# Antibody mutations at a methionine-rich surface of a TfoX N-terminal domain

This site on a TfoX N-terminal domain-containing protein posed a mixed chemical problem: a binder had to cover flexible methionines and aromatic rings while accommodating the lysines and arginines around them. All structures and binding effects described here came from computation rather than measurement.

Target sequence: MAYDEELADRVRALLEDEPGWAEKKMFGRLVFLLDGNMAVGVSGEALMVRLPADEGEDALAEPGARPADMAGRPMKGWLLVDPPGLEKAEDLRRWVGRGAAFARTFPPK

Starting antibody Fv: VH: QVQLVQSGAEVKKPGASVKVSCKAFGYIFDYHIHHWVRQAPGQGLEWVGWIFAEFDVIKYAQKFQGRVTMTRDTSISTAYMELSRLRSDDTAVYYCARDEGEHKLFSMDVWGQGTMVTVSS VL: DIQMTQSPSSVSASVGDRVTIACRASQDISNYLNWYQQRPGKAPQLLIYAADKLQSGVPSRFSGSGSGTDFTLTINSLQPEDFATYYCQQVGDYPLTFGGGTKLEIK

Predicted complex (target, then binder):
Amino acid sequence: MAYDEELADRVRALLEDEPGWAEKKMFGRLVFLLDGNMAVGVSGEALMVRLPADEGEDALAEPGARPADMAGRPMKGWLLVDPPGLEKAEDLRRWVGRGAAFARTFPPK
Amino acid sequence: QVQLVQSGAEVKKPGASVKVSCKAFGYIFDYHIHHWVRQAPGQGLEWVGWIFAEFDVIKYAQKFQGRVTMTRDTSISTAYMELSRLRSDDTAVYYCARDEGEHKLFSMDVWGQGTMVTVSS
Amino acid sequence: DIQMTQSPSSVSASVGDRVTIACRASQDISNYLNWYQQRPGKAPQLLIYAADKLQSGVPSRFSGSGSGTDFTLTINSLQPEDFATYYCQQVGDYPLTFGGGTKLEIK
Repeated sequence: MAYDEELADRVRALLEDEPGWAEKKMFGRLVFLLDGNMAVGVSGEALMVRLPADEGEDALAEPGARPADMAGRPMKGWLLVDPPGLEKAEDLRRWVGRGAAFARTFPPK
Repeated sequence: QVQLVQSGAEVKKPGASVKVSCKAFGYIFDYHIHHWVRQAPGQGLEWVGWIFAEFDVIKYAQKFQGRVTMTRDTSISTAYMELSRLRSDDTAVYYCARDEGEHKLFSMDVWGQGTMVTVSS
Repeated sequence: DIQMTQSPSSVSASVGDRVTIACRASQDISNYLNWYQQRPGKAPQLLIYAADKLQSGVPSRFSGSGSGTDFTLTINSLQPEDFATYYCQQVGDYPLTFGGGTKLEIK
């Protein structure tokens, strides 16, 4: 399993100055954490984003967004954003910001 | 010290259900896949399935689909396996095992002590 | 399902001997094969992953080889603690099947 390293570099640039940031490889994905809580990740060419359940359902209507899965099984609370939804740097920044904000609502791990 | 500690032995009648617990120590439970593997007396090992707590993703061996339920409680770093409609051939030691997950995917590097489940009339 | 055939099913040997255990997959699994040791009354322990890579803390007298369908575990200069049952496991496709085991006994 591989992930797009260029996208990973773009996400890292947005998060590397955040307090408590870290990254970790899991299942061939690269996951970015804030105080040990997973915020966003890179899976193939897509951005993985964790959002609150109601916000996540609304976000599925946005460009490039679709439900996330692992081995054909739903990843509850996660969605994928394909490249059309990440075309502009501001769109990527917005998705990463949403995932980071949600991650910070959890106690540090 | 990294370890997995399982619940105690169980004796059940055919048709009942059993739920085995597996508590993790010394690492972040949420970041690892945990497998369940069983071994009937005097027999080999049989993979039952795995659960990944952080993504809440589960994979069962097809043989157990419909009878097995794997859950977890991340607040106490514990995985559970429940097997329903028990038969005498479900008599086995049930192990949980941690997947290493980084360099050695699907390598079970830490094992619980096992839980004997005996199904008899 | 991918069937894993281990041979022999049992072997008697003496301390100091060299033992070779074979594992054959019913289809190509590349190097997605692990070896485990199970001492009597104990949980299995990982010995070898990715066909030929030694798990941390495992003595160098253990080695693995093979790829595709045919795999071998070799134990050089057997020690008393090596008398156990050995299992291969393929991890190339679901379900993650184990071989039937090879019991290594004192001669």

Numbering is sequential along each chain, and numbered residues without a heavy-chain or light-chain label belong to the target. Each mutant was made from, and compared with, the best design up to that point, termed the parent.

## The loops around target Phe27

Mutating heavy-chain isoleucine 33 to leucine and light-chain glycine 92 to lysine was predicted to help binding. Leucine lay against Phe27 as isoleucine had, while the light-chain position made no lasting contact in either form. Heavy-chain Gly101 gained a backbone hydrogen bond with Phe27. Neither mutation could be credited separately, and both were carried forward.

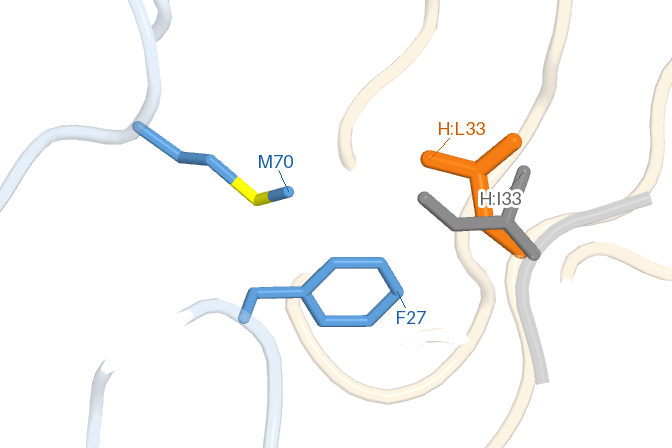
Heavy-chain isoleucine 33 to leucine, with the old side chain in gray, the new one in orange, and target Phe27 and Met70 in blue. Dashes in these pictures mark polar contacts in a single prediction; the discussion ignores those that don't recur across predictions.

The heavy-chain methionine 108 to isoleucine mutant was a better predicted binder than the parent. Neither side chain at this CDR-H3 position engaged the target, but heavy-chain Phe106 now met Phe27. The branched residue may have acted indirectly by adjusting the loop. This mutant became the parent.

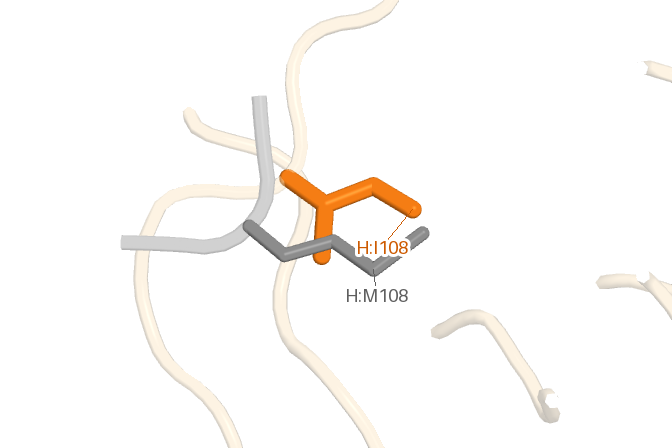
Heavy-chain methionine 108 to isoleucine, with no target residue near enough to draw.

Relative to the parent, returning heavy-chain leucine 33 to isoleucine while mutating heavy-chain lysine 104 to tryptophan gave an equivalent modelled binder. Both aliphatic isomers contacted Phe27. The lysine had grazed Phe27 and Gly28, whereas tryptophan grazed only Gly28, suggesting that its ring found little to cover. Heavy-chain Lys59 lost contact with Arg73. The parent was retained.

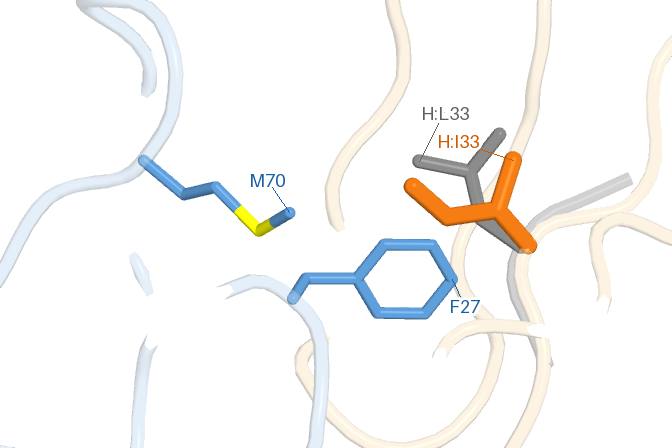
Heavy-chain leucine 33 to isoleucine beside target Phe27 and Met70.

## CDR-H2 and the neighboring loops

The heavy-chain lysine 59 to tryptophan mutation was neutral for predicted binding and was not kept. The ring preserved the lysine's contact with Arg73 and added Gly72, but wider coverage of this target loop apparently offered no net benefit.

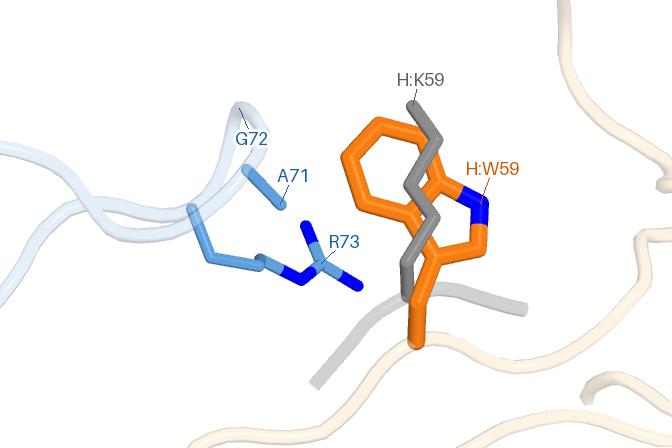
Heavy-chain lysine 59 to tryptophan with target Ala71, Gly72 and Arg73.

The mutant combining heavy-chain lysine 104 to aspartate with heavy-chain phenylalanine 106 to proline was a worse computed binder than the parent. Both CDR-H3 positions disengaged from the target, removing an aromatic contact with Phe27. Heavy-chain Glu54 also lost its salt bridge to Lys109, although CDR-H1 gained contacts there. Ring loss, backbone restriction and charge reversal could each have contributed.

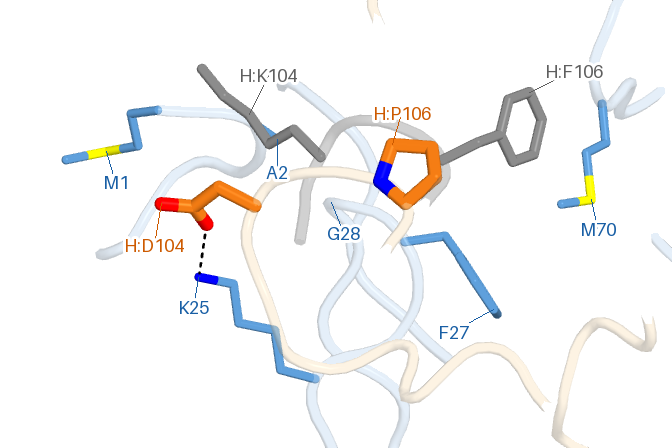
Heavy-chain lysine 104 to aspartate and heavy-chain phenylalanine 106 to proline near target Lys25, Phe27 and Gly28.

Compared with the parent, heavy-chain phenylalanine 52 to leucine plus heavy-chain valine 57 to glutamine produced a far poorer predicted binder. Leucine still reached Met70. Glutamine kept the valine's contact with Met75 and hydrogen-bonded to the Pro74 backbone, but left Arg73. The new bond may have been poor compensation for placing a smaller residue and a polar one against methionines.

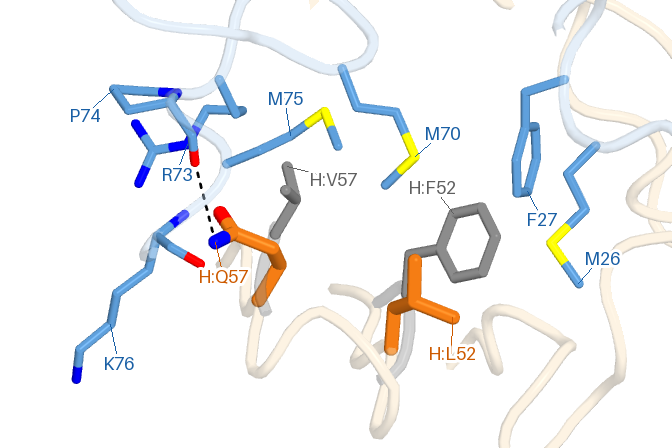
Heavy-chain phenylalanine 52 to leucine and heavy-chain valine 57 to glutamine with target Met70, Arg73, Pro74 and Met75.

Mutating heavy-chain tyrosine 31 to phenylalanine and light-chain tyrosine 94 to proline was expected to hurt binding. In CDR-H1, the ring still rested against Lys24, Met26, Leu33 and Met38, but without its hydroxyl it lost the hydrogen bond to the Gly36 backbone. In CDR-L3, proline gave up a faint contact with Ala71. Either change could have carried the cost.

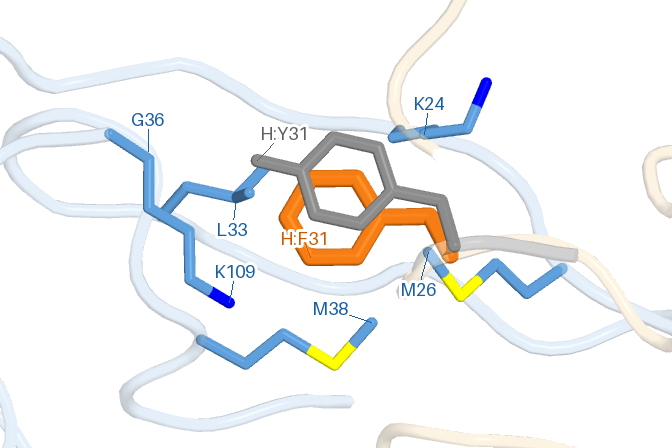
Heavy-chain tyrosine 31 to phenylalanine among target Lys24, Met26, Leu33, Gly36 and Met38.

The heavy-chain glutamate 54 to lysine mutant was a far worse predicted binder than the parent. Glutamate had lain against Met38 and formed salt bridges with Arg50 and Lys109. The mutant could not be placed reliably on the target, so its contacts were unknown, but repulsion from those basic residues was a likely explanation.

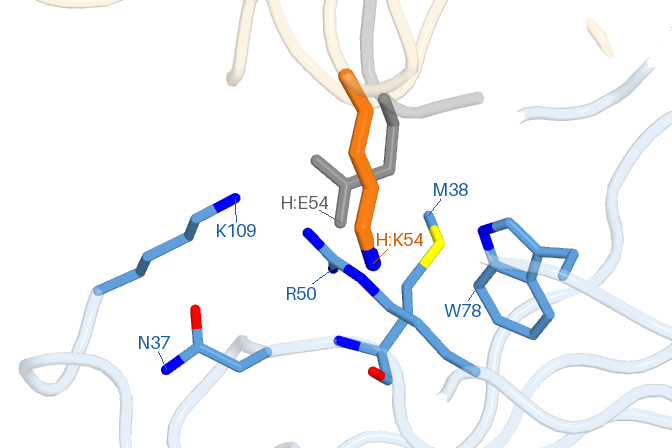
Heavy-chain glutamate 54 to lysine, overlaid on the parent's pose, with target Met38, Arg50 and Lys109.

## CDR-H3 and the methionine patch

Relative to the parent, heavy-chain leucine 105 to glutamate with heavy-chain serine 107 to valine made a better modelled binder. Neither original residue had held a steady contact in the parent. Glutamate only brushed Phe27 and valine stayed clear, but heavy-chain His103 gained a backbone hydrogen bond with Phe27, suggesting a better-seated CDR-H3. Both mutations were carried forward.

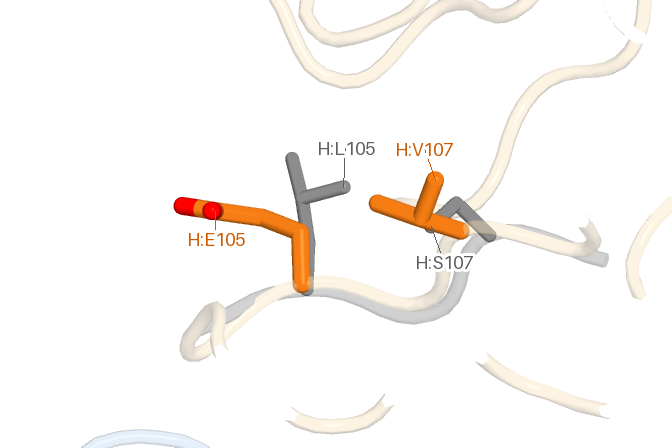
Heavy-chain leucine 105 to glutamate and heavy-chain serine 107 to valine, with no target residue near enough to draw.

Changing heavy-chain phenylalanine 55 to tyrosine and heavy-chain glutamate 105 to arginine hurt computed binding. The ring kept Met38, Met75 and Trp78 but exchanged Met48 for Met70, while arginine, like glutamate, merely brushed Phe27. The heavy-chain His103 backbone bond disappeared, and heavy-chain Lys59 approached the like-charged Arg73. A hydroxyl in a nonpolar patch or a disturbed CDR-H3 might have been responsible.

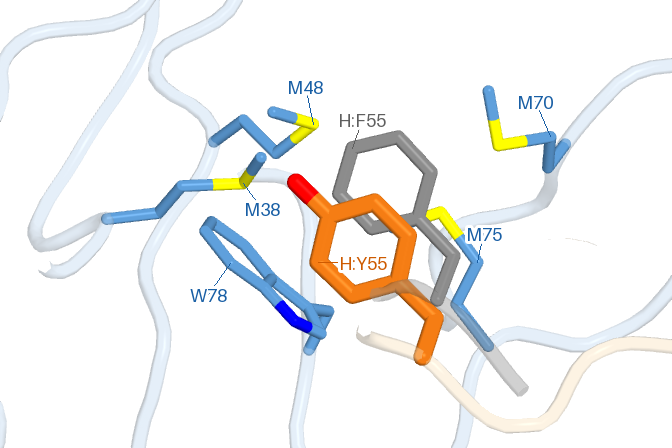
Heavy-chain phenylalanine 55 to tyrosine among target Met38, Met48, Met70, Met75 and Trp78.

The heavy-chain lysine 104 to phenylalanine mutant was predicted to be as good a binder as the parent, which was retained. Glancing contacts with Ala2, Phe27 and Gly28 gave way to firmer packing against Ala2 and Gly28. A positive charge here therefore seemed dispensable.

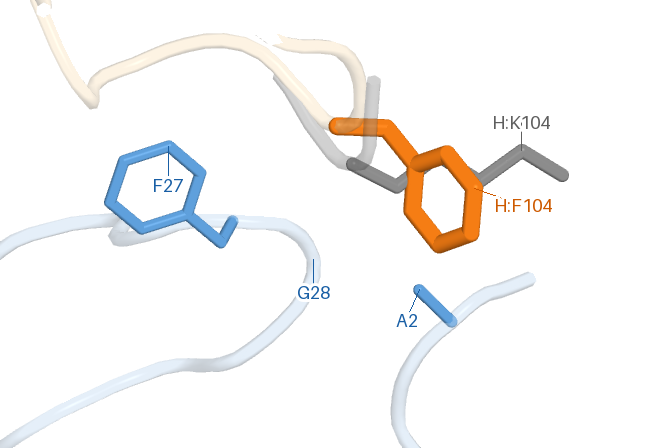
Heavy-chain lysine 104 to phenylalanine with target Ala2, Phe27 and Gly28.

Against the same parent, heavy-chain lysine 104 to aspartate yielded a far poorer predicted binder. Aspartate skimmed the same residues as lysine. Elsewhere, heavy-chain Tyr31 lost Lys24 and gained a hydrogen bond to the Met38 backbone, and heavy-chain Phe55 reached Met70. These contacts did not explain so large a penalty. Another carboxylate may have unsettled an already acidic loop.

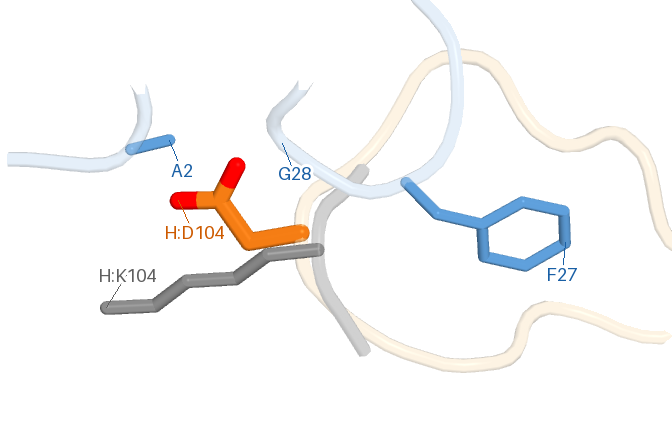
Heavy-chain lysine 104 to aspartate with target Ala2, Phe27 and Gly28.

Mutating heavy-chain tryptophan 50 to proline and heavy-chain aspartate 99 to glutamate was predicted to hurt binding severely. Proline lost the tryptophan's contacts with Met70 and Ala71, and the lengthened acid left Phe27 for a salt bridge with Arg73. The antibody shifted, and Phe27 lost both heavy-chain Phe106 and the heavy-chain His103 backbone bond. New ion pairs, including heavy-chain Glu102 with Lys24, apparently could not replace the original fit.

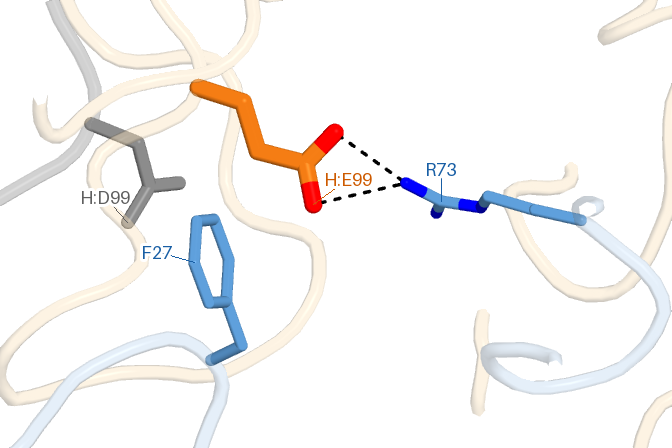
Heavy-chain aspartate 99 to glutamate with target Phe27 and Arg73.

The heavy-chain phenylalanine 55 to leucine mutant was about as good a modelled binder as the parent and was not adopted. Leucine held Met38 and Trp78 but lost Met48 and Met75. Neighboring contacts rearranged, with heavy-chain Phe52 reaching Met38, so the flexible methionine patch may have adapted to a smaller nonpolar residue.

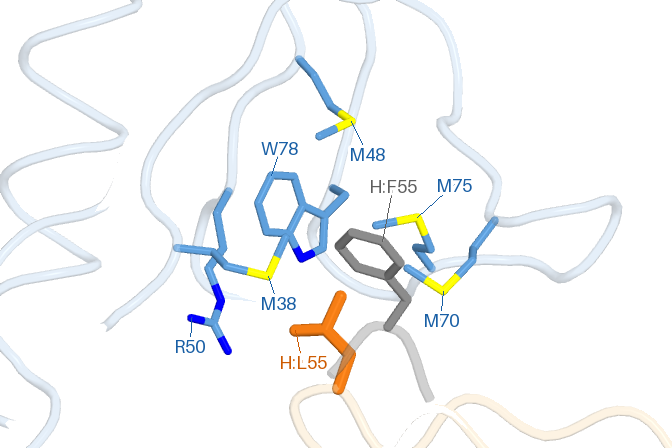
Heavy-chain phenylalanine 55 to leucine among target Met38, Met48, Met75 and Trp78.

Relative to the parent, heavy-chain lysine 104 to aspartate with heavy-chain glutamate 105 to glutamine gave a poorer computed binder. Aspartate remained at the fringe of Phe27 and Gly28, grazing Met1 instead of Ala2. Glutamine lost the faint Phe27 contact, and heavy-chain Asp56 met Lys76. The penalty was milder than with aspartate alone, possibly because the adjacent negative charge was removed.

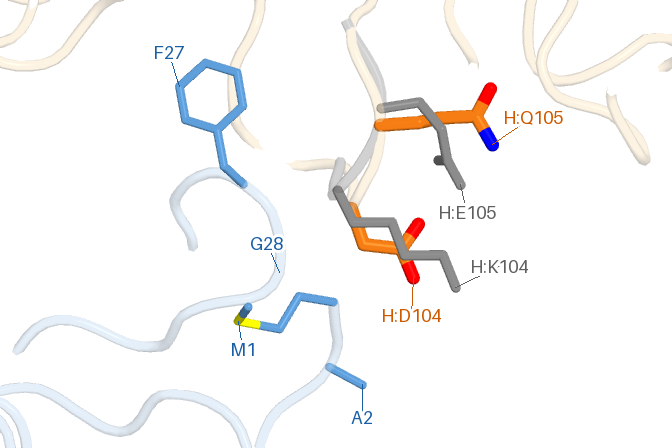
Heavy-chain lysine 104 to aspartate and heavy-chain glutamate 105 to glutamine with target Met1, Ala2, Phe27 and Gly28.

Changing heavy-chain phenylalanine 52 to leucine and heavy-chain glutamate 54 to leucine greatly weakened predicted binding. The first leucine preserved contacts with Phe27 and Met70. The second kept Met38 and added Met26, but forfeited the salt bridges to Arg50 and Lys109. Lost charge pairing probably mattered, although the missing ring could also have contributed.

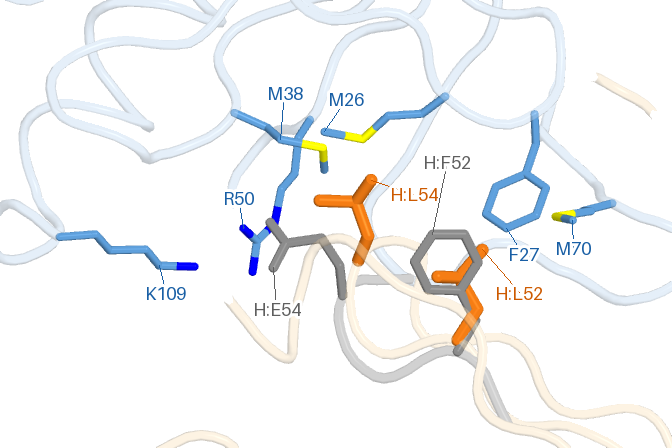
Heavy-chain phenylalanine 52 to leucine and heavy-chain glutamate 54 to leucine with target Phe27, Met38, Arg50, Met70 and Lys109.

## The assembled interface

The best design overall carried heavy-chain Leu33, Glu105, Val107 and Ile108, together with light-chain Lys92. It was predicted to bind far better than the starting antibody, and its interface was modelled with confidence.

Final antibody Fv: VH: QVQLVQSGAEVKKPGASVKVSCKAFGYIFDYHLHHWVRQAPGQGLEWVGWIFAEFDVIKYAQKFQGRVTMTRDTSISTAYMELSRLRSDDTAVYYCARDEGEHKEFVIDVWGQGTMVTVSS VL: DIQMTQSPSSVSASVGDRVTIACRASQDISNYLNWYQQRPGKAPQLLIYAADKLQSGVPSRFSGSGSGTDFTLTINSLQPEDFATYYCQQVKDYPLTFGGGTKLEIK

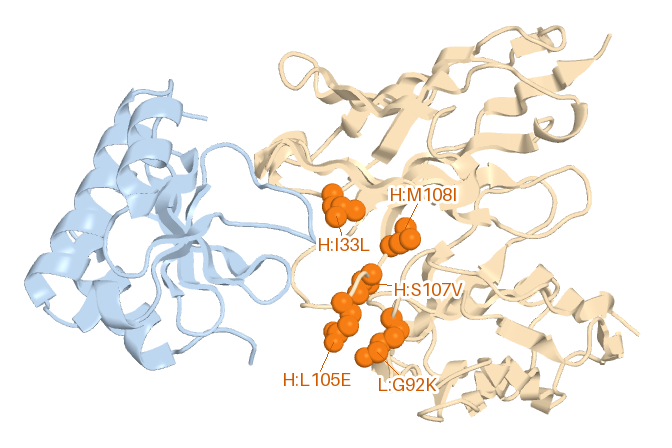
The final complex, with the target in pale blue, the antibody in pale orange, and side chains that differ from the start as orange spheres.

The predictions favored a nonpolar center bordered by acids that paired with the target's basic residues. Heavy-chain Glu54, bridging Arg50 and Lys109, was the clearest requirement, while heavy-chain Asp30 paired with Lys109 and heavy-chain Asp56 with Lys76. Heavy-chain Trp50, Phe52, Phe55 and Val57 covered the methionine-rich surface, with leucine tolerated at heavy-chain position 55. Heavy-chain Tyr31 supplied both a ring for packing and a hydroxyl for the Gly36 backbone.

Around Phe27, the predictions favored packing by heavy-chain Leu33, Asp99 and Phe106, with backbone hydrogen bonds from heavy-chain Gly101 and His103. Every predicted improvement coincided with a new Phe27 contact made by an unmutated CDR-H3 residue, whereas larger rings at heavy-chain positions 59 and 104 brought no gain. The substitutions most clearly disfavored were lysine at heavy-chain position 54 and aspartate at heavy-chain position 104. On the less direct evidence of paired mutations, the predictions also argued against replacing interface aromatics with proline, shrinking heavy-chain Phe52, removing the heavy-chain Tyr31 hydroxyl, or adding polar groups at heavy-chain positions 55 and 57.